# Tuning a nanobody against a Vibrio lipoprotein

The target is an ABC-type transport auxiliary lipoprotein component domain-containing protein from Vibrio.

Target sequence: MFSKKTLVTLACCVSVWGCSSAVPTANEYLMMGPSVKSFSTTYNATTVIPKVEIPLYLVGTGMVLVSDSGEVTRARQHLWAEPLDSQLQRITLARLEQRLPSANWLTPFDSQSNIQPHLLISVERFDASPSGHTLMEGHWLLRNVQGKLLECGRFKHREPLNKEGYSAMAQSLTTSWLNEVVDPIAQAVSSTPSHGALQDADCQ

Starting nanobody, numbered sequentially along the chain: QLQLVESGGGLVQAGGSMRLSCAASRNIGGFLMGWHRQAPGKQRELVAKILSDFPSYADSVKGRFTISRDNTKNTVYLQMNSLKVEDTAVYYCAAWDFSTQEVYWGQGTQVTVSS

The two are predicted to dock like this:
Amino acid sequence: MFSKKTLVTLACCVSVWGCSSAVPTANEYLMMGPSVKSFSTTYNATTVIPKVEIPLYLVGTGMVLVSDSGEVTRARQHLWAEPLDSQLQRITLARLEQRLPSANWLTPFDSQSNIQPHLLISVERFDASPSGHTLMEGHWLLRNVQGKLLECGRFKHREPLNKEGYSAMAQSLTTSWLNEVVDPIAQAVSSTPSHGALQDADCQ
Amino acid sequence: QLQLVESGGGLVQAGGSMRLSCAASRNIGGFLMGWHRQAPGKQRELVAKILSDFPSYADSVKGRFTISRDNTKNTVYLQMNSLKVEDTAVYYCAAWDFSTQEVYWGQGTQVTVSS
Repeated sequence: MFSKKTLVTLACCVSVWGCSSAVPTANEYLMMGPSVKSFSTTYNATTVIPKVEIPLYLVGTGMVLVSDSGEVTRARQHLWAEPLDSQLQRITLARLEQRLPSANWLTPFDSQSNIQPHLLISVERFDASPSGHTLMEGHWLLRNVQGKLLECGRFKHREPLNKEGYSAMAQSLTTSWLNEVVDPIAQAVSSTPSHGALQDADCQ
Repeated sequence: QLQLVESGGGLVQAGGSMRLSCAASRNIGGFLMGWHRQAPGKQRELVAKILSDFPSYADSVKGRFTISRDNTKNTVYLQMNSLKVEDTAVYYCAAWDFSTQEVYWGQGTQVTVSS
């Protein structure tokens, strides 16, 4: 007699163990700048490059959109590969070394950093709009260790996005930072001695 | 953790050359790598550093010293030419991590330049 209880219940076990799903990984974006030629200058000062100061809405890893009405959206699947403030510090230092190779650019932990001027960069905007542009705003101060203001400037740059997606946004923000923030800083610090009595209001 | 081990130091006559090596315990591609030195009774000072393929140098060593890196060997080098007695110091390798804001130091190697 062929009716055996041995054939029946095998099929159920396979489908239960196949339901363990992988969560999709996020895309991560690293800021990388191109090689560039140096400026023609003999500027040779020593300056410390601390972390770039960023506002609270930019804290975290998600890339940020801000609508024209001010609505903030943080991407969940598109992240900066490293903290934004640290990435901006890294690419700023790398660009300044290329543009002003006779100068010495330090981190806060390099030997003798505590006696050197600091380049303090403060970001106010660093985002894209759903309407198809990036916006970059802020200011910078060069101060010696006594707190004297040696040089300063502001930046505000709006760039149309010709391609959609977070990869295009990341590239546009990186390029704008290097070309419209870092290069102007390099030009400003290397071409004009500080005025004798700069005030913080002079840089606003 | 990152461990750094310097080698290649020793005694050399003024005008001579020496090459220092810094072996890292793992990949150094994401670090700012550098050489510092400390002469007796003096504060430690930056000598040279390299970020990616872009080196920079202290004024006192420009044109005489060359920093380079070999990421396949996780090693940073300092080629020192036209050595002077004032180059006598303990030379330290350093690595800076931008993401964590941490620095790692080697234990140092002695370089002595005799007149």

Every structure and every shift in binding here is computed rather than measured.

## Round 1: W96→Q and Q101→V

Are W96→Q and Q101→V, both in the binder's CDR3 loop, favourable or unfavourable for binding?

Prediction: Strongly unfavourable.

In the starting design, W96 lies against target loop residues T107 and F109, while Q101 rests on target K51 and hydrogen-bonds to Q89. The variant has no reliable bound arrangement. Losing either the aromatic ring or the hydrogen bond could be responsible. The starting sequence remains the working design.

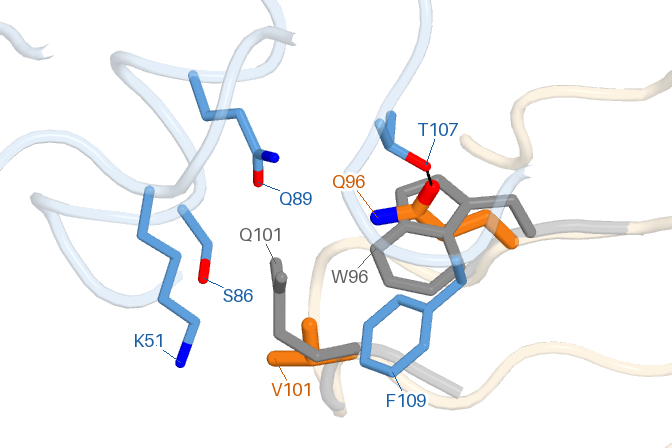
W96→Q and Q101→V near target K51, Q89, T107 and F109, with old side chains gray, new ones orange and target residues blue. Throughout, dashed lines are the polar contacts of just the one model drawn; the text goes by what most predictions agree on, which may be fewer bonds.

## Round 2: S56→T and Y57→L

Which direction does binding move with S56→T and Y57→L in CDR2?

Prediction: Downward.

Serine and threonine at binder position 56 both graze target E97. Y57 brushes target N104, whereas leucine finds no lasting partner. Binder K49 also loses its salt bridge to E97, so the cost may be indirect, though these contacts don't settle the cause. Neither change is kept.

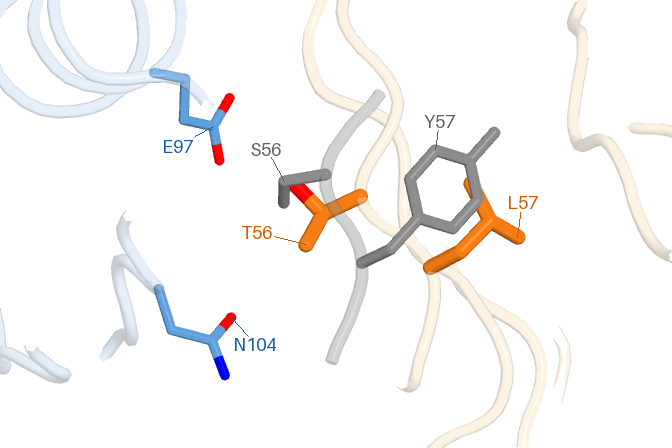
S56→T and Y57→L beside target E97 and N104.

## Round 3: L51→M and S99→W

Before L51→M in CDR2 and S99→W in CDR3 go on the order sheet, do they hurt binding?

Prediction: Yes, badly.

L51 sits against A94 on the target's helix, and S99 skims target E82, P83 and S86. With both replaced, the nanobody cannot be placed with confidence. Bulky tryptophan may crowd the site, or methionine may fit the helix poorly. The pair is dropped.

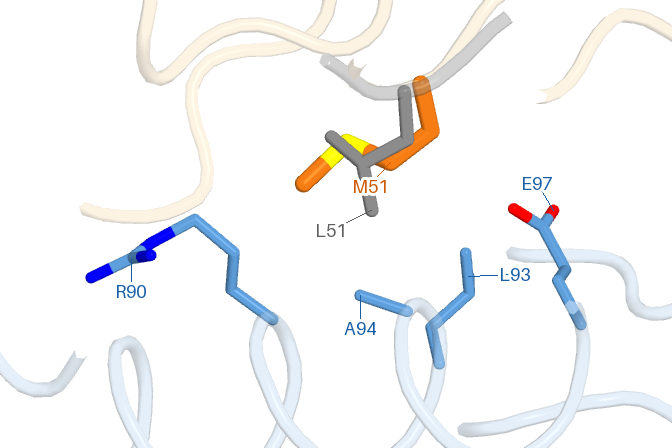
L51→M with target R90, L93, A94 and E97.

## Round 4: S52→F

Is S52→F in CDR2 favourable or unfavourable?

Prediction: Favourable.

Serine has no consistent contact here, but phenylalanine reaches target R90 and A94. The ring probably suits the nonpolar surface formed by alanine's methyl group and arginine's carbon stem. Nearby, the backbone of binder G30 gains a hydrogen bond to R90, and binder L51 meets target L93. F52 joins the working design.

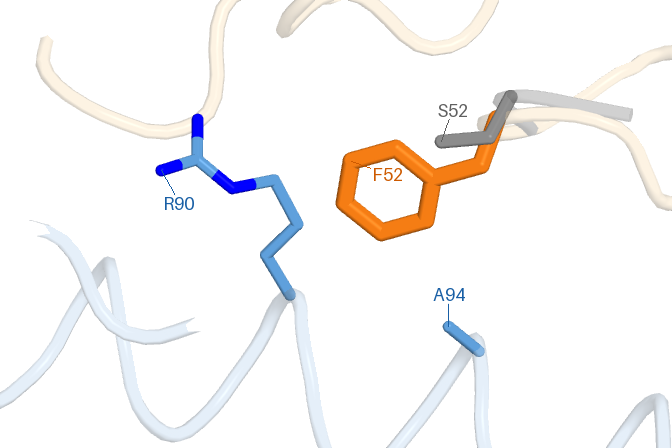
S52→F beside target R90 and A94.

## Round 5: L51→V and Q101→N

Which way does binding go with L51→V in CDR2 and Q101→N in CDR3?

Prediction: Sharply downward.

L51 now nestles against target R90, L93 and A94, while Q101 still touches target K51 and hydrogen-bonds to Q89. Each replacement keeps similar chemistry but is a carbon shorter, and no convincing complex emerges. Reach may matter at one position or both. L51 and Q101 stay.

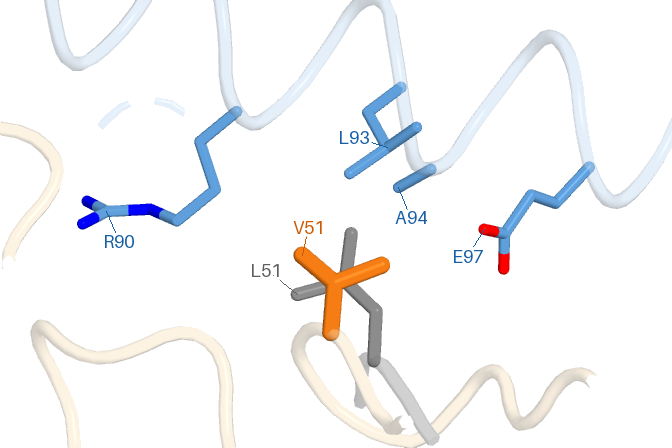
L51→V among target R90, L93, A94 and E97.

## Round 6: G30→L and S56→I

Would ordering G30→L in CDR1 with S56→I in CDR2 cost any binding?

Prediction: No, it actually helps.

G30 offers a backbone hydrogen bond to target R90. Leucine adds a side chain that leans on R90 and on the target's own L30, in a strand. I56, like serine, only grazes target E97. Elsewhere, binder F52 picks up target M32, and binder S99 settles against target E82.

Hydrophobic packing at position 30 is a plausible contributor, but the changes are not tested separately. Both carry forward.

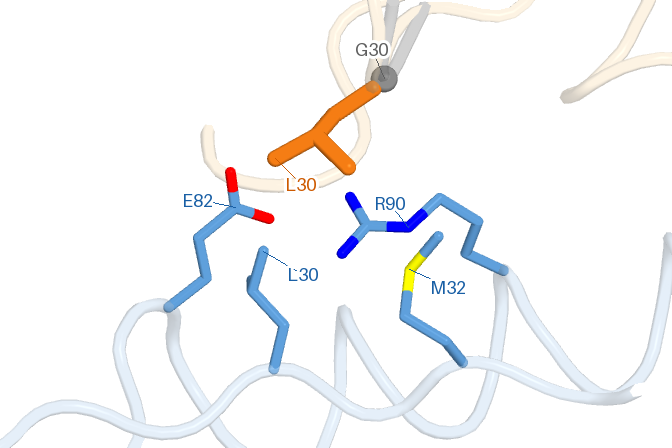
G30→L with target L30, M32, E82 and R90.

## Round 7: F98→H

Does F98→H in CDR3 count as favourable or unfavourable?

Prediction: Very unfavourable.

F98 lies across target helix residues Q89, R90 and L93, and its backbone hydrogen-bonds to target S86. Histidine leaves the binding mode unresolved. Its smaller, more polar ring probably covers this surface poorly, and since it is the only change, the loss traces to this position. F98 stays.

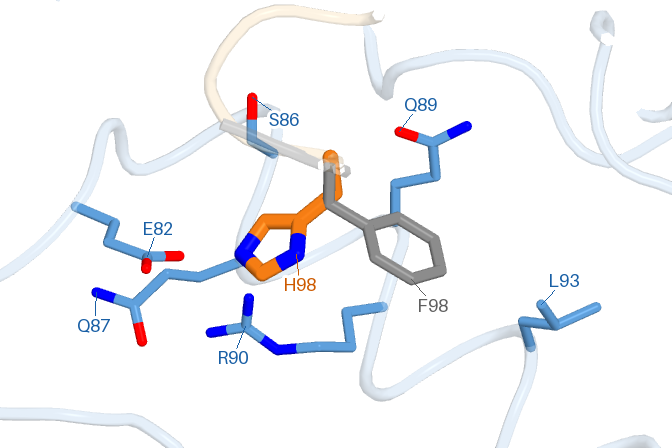
F98→H laid onto the earlier design's pose, near target S86, Q89, R90 and L93.

## Round 8: F54→I

Where does binding move with F54→I in CDR2?

Prediction: Nowhere much; it stays about flat.

F54 rests on target Q98. Isoleucine keeps that contact and adds target A94, while binder I56 closes in on target E97. An aromatic ring appears unnecessary here, and extra contacts do not automatically make a better design. The working design keeps F54.

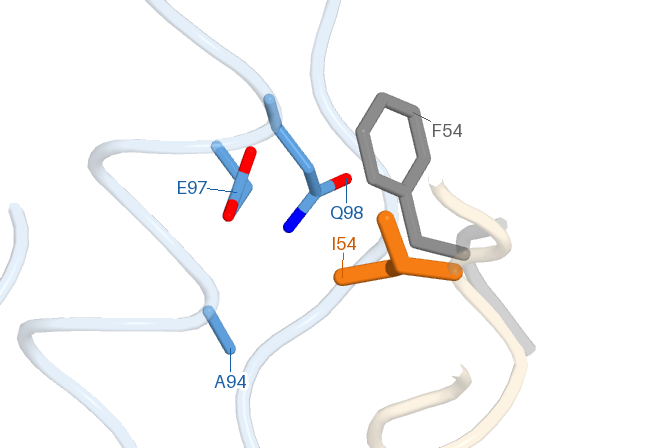
F54→I beside target A94, E97 and Q98.

## Round 9: S99→H

Before we order S99→H in CDR3, does it hurt binding?

Prediction: Yes, binding suffers.

Serine sits against target E82, whereas histidine meets the neighbouring loop residue P83. Binder F52 and I56 gain contacts with target I91 and E97 respectively, but binder F98 loses its backbone hydrogen bond to target S86. The larger side chain may nudge CDR3 out of place. The change is set aside.

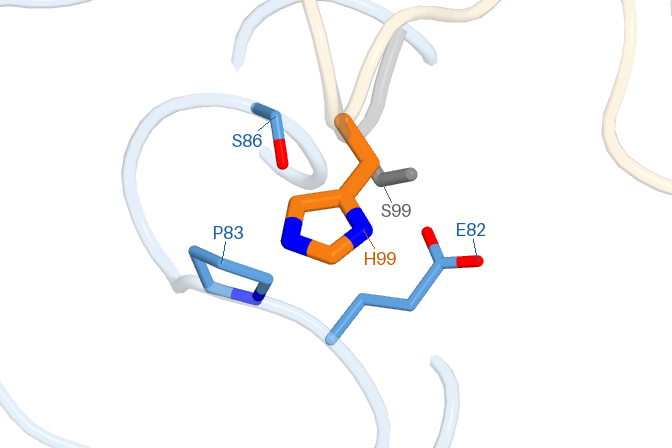
S99→H near target E82, P83 and S86.

## Round 10: K49→E and W96→S

Is pairing K49→E in CDR2 with W96→S in CDR3 favourable or unfavourable?

Prediction: Heavily unfavourable.

K49 forms a salt bridge with target E97 and a hydrogen bond to the backbone of target W105. W96 covers target T107, P108 and F109. The variant finds no dependable fit. Glutamate would be expected to repel E97, and serine removes a broad ring, so either could do the damage. Both are discarded.

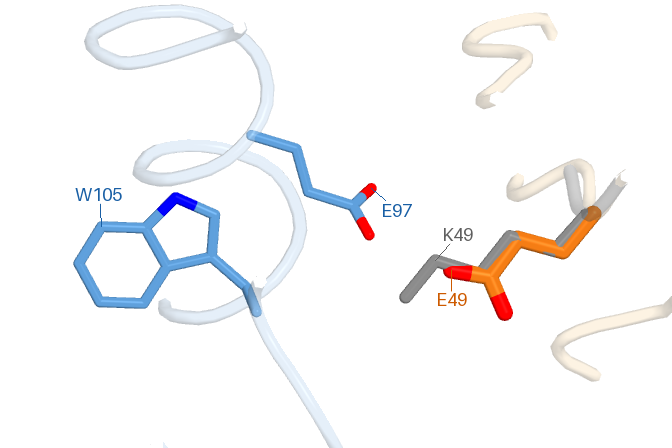
K49→E overlaid on the earlier design's pose, with target E97 and W105.

## Round 11: S99→R

In which direction does S99→R in CDR3 take binding?

Prediction: Steeply downward.

Arginine keeps serine's contact with target E82 and adds P83, but no salt bridge appears despite the opposite charges. As with histidine, binder F98 loses its backbone hydrogen bond to target S86. The likely lesson is that this spot has little room for bulk. S99 stays.

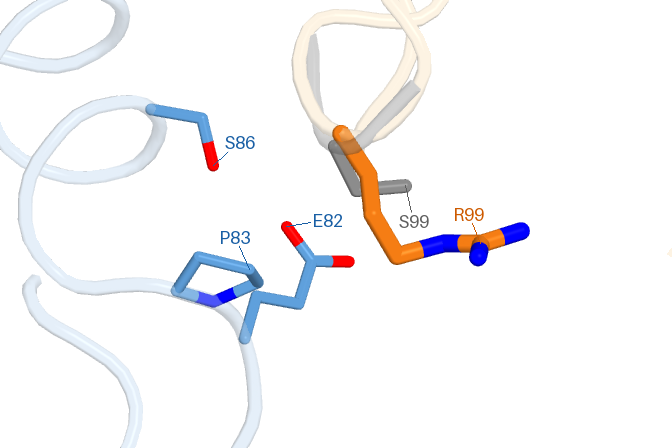
S99→R beside target E82, P83 and S86.

## Round 12: M33→V and W96→F

If M33→V in CDR1 and W96→F in CDR3 go on the order sheet, does binding suffer?

Prediction: No, it improves.

F96 covers target T107, P108 and F109, as tryptophan does. V33 just brushes F109, where methionine has no stable contact. Binder L32 and framework residue H36 now press against F109 too, and H36 hydrogen-bonds to its backbone, although binder S99 loses its packing with target E82.

The smaller side chains may together let the target loop seat more snugly. Both enter the working design.

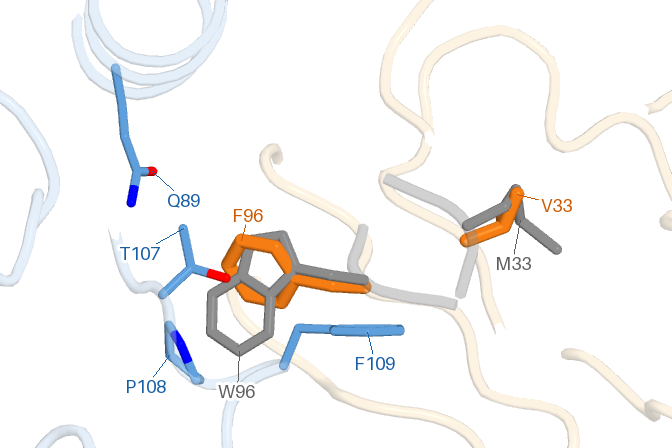
W96→F and M33→V with target Q89, T107, P108 and F109.

## Round 13: F96→T and F98→L

Are the CDR3 changes F96→T and F98→L favourable or unfavourable?

Prediction: Strongly unfavourable.

F96 covers the target loop from T107 to F109, and F98 covers target Q89, R90 and L93. Without these rings, the modelled complex becomes uncertain. The smaller replacements probably leave gaps, though the blame cannot be divided between them. Both phenylalanines remain.

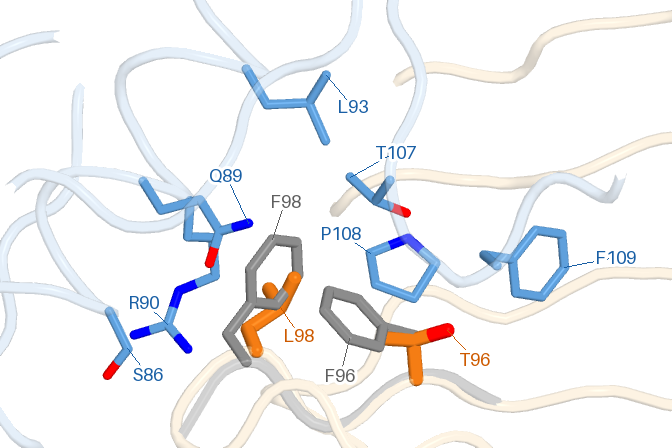
F98→L and F96→T placed on the earlier design's pose, near target Q89, R90, L93, T107, P108 and F109.

## Round 14: L32→G

Which way does binding move with L32→G in CDR1?

Prediction: Far downward.

L32 presses on target F109, while glycine holds no lasting contact, and the nanobody shifts. Binder H36 loses its hold on F109, and binder L30 stops packing against target R90. New contacts from binder K49, F52 and F54 to target D110, L93 and P101 respectively do not compensate.

Leucine seems to brace the surrounding interface, and glycine's flexibility may also loosen CDR1. L32 is retained.

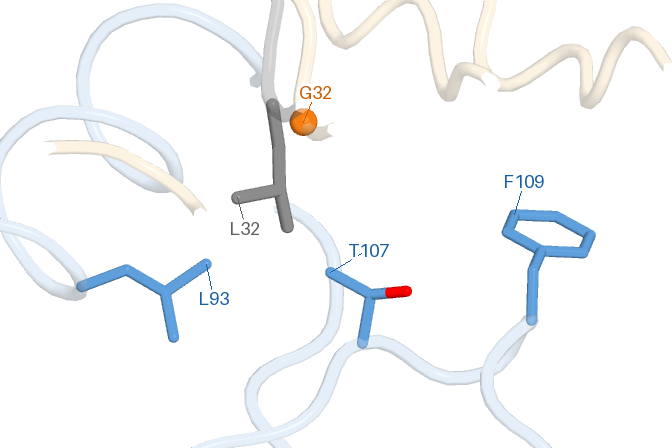
L32→G near target L93, T107 and F109.

## Round 15: F98→R

Before F98→R in CDR3 is ordered, does it harm binding?

Prediction: Yes, severely.

Phenylalanine spans target Q89, R90 and L93, but with arginine no trustworthy placement emerges. A positive charge probably sits poorly beside R90 and hydrophobic L93. Together with the histidine result, this suggests a need for a nonpolar ring. F98 stays.

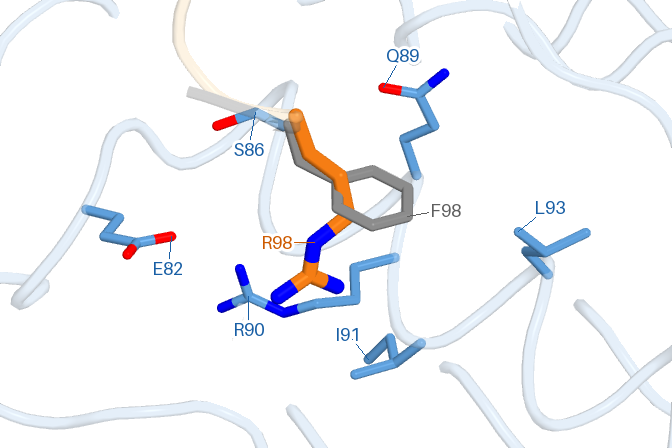
F98→R superimposed on the earlier design's pose, with target S86, Q89, R90 and L93.

## Round 16: L30→Y and F54→H

Is L30→Y in CDR1 with F54→H in CDR2 favourable or unfavourable?

Prediction: Neither; it looks neutral.

Tyrosine keeps leucine's contact with target L30 and the backbone hydrogen bond to target R90, but no longer packs against that arginine. H54 retains target Q98 and adds E97, while binder S99 meets target P83. Both positions seem tolerant, though opposing effects could be cancelling. Neither change is adopted.

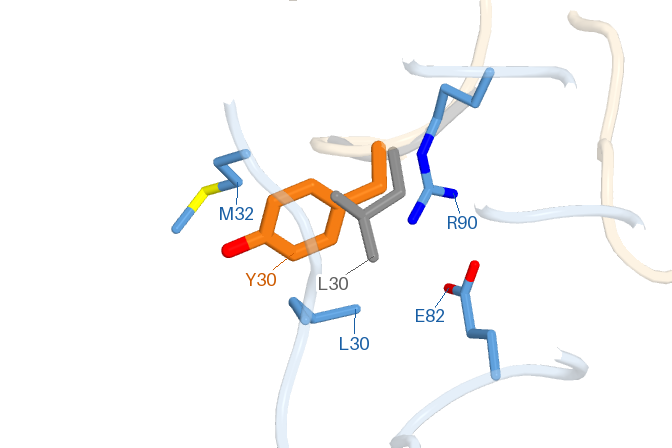
L30→Y beside target L30, M32, E82 and R90.

## The resulting design

The best design is the one from round 12, carrying G30→L, M33→V, S52→F, S56→I and W96→F. It is predicted to bind far better than the start, with a confidently modelled interface.

Final sequence: QLQLVESGGGLVQAGGSMRLSCAASRNIGLFLVGWHRQAPGKQRELVAKILFDFPIYADSVKGRFTISRDNTKNTVYLQMNSLKVEDTAVYYCAAFDFSTQEVYWGQGTQVTVSS

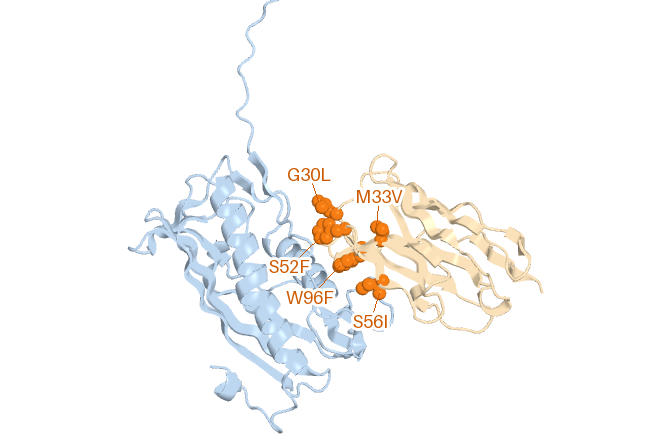
The whole final complex, with the target pale blue, the binder pale orange and side chains that differ from the start as orange spheres.

## What this target wants from a binder

The predictions favour hydrophobic cover over the target's helical face at Q89, R90, L93 and A94. Binder F52 and F98 have the clearest support here, with L51 and L30 alongside.

They also favour a close, largely nonpolar fit around the target loop from T107 to F109. Binder L32 matters in its own right, joined by an aromatic ring at 96, best as phenylalanine paired with V33. Binder H36, A94 and V103 complete the enclosure.

Polar side chains with enough reach appear useful too. In the final model, binder K49 pairs with target D110 and hydrogen-bonds to the W105 backbone, while binder Q101 hydrogen-bonds to target Q89. Both are only changed in pairs, so their individual worth is less certain.

Binder position 54 looks forgiving. The predictions argue against polar or charged replacements for F98, bulky residues at 99 and glycine at 32, and more tentatively against small polar residues at 96, an acid at 49 and shorter side chains at 51 and 101.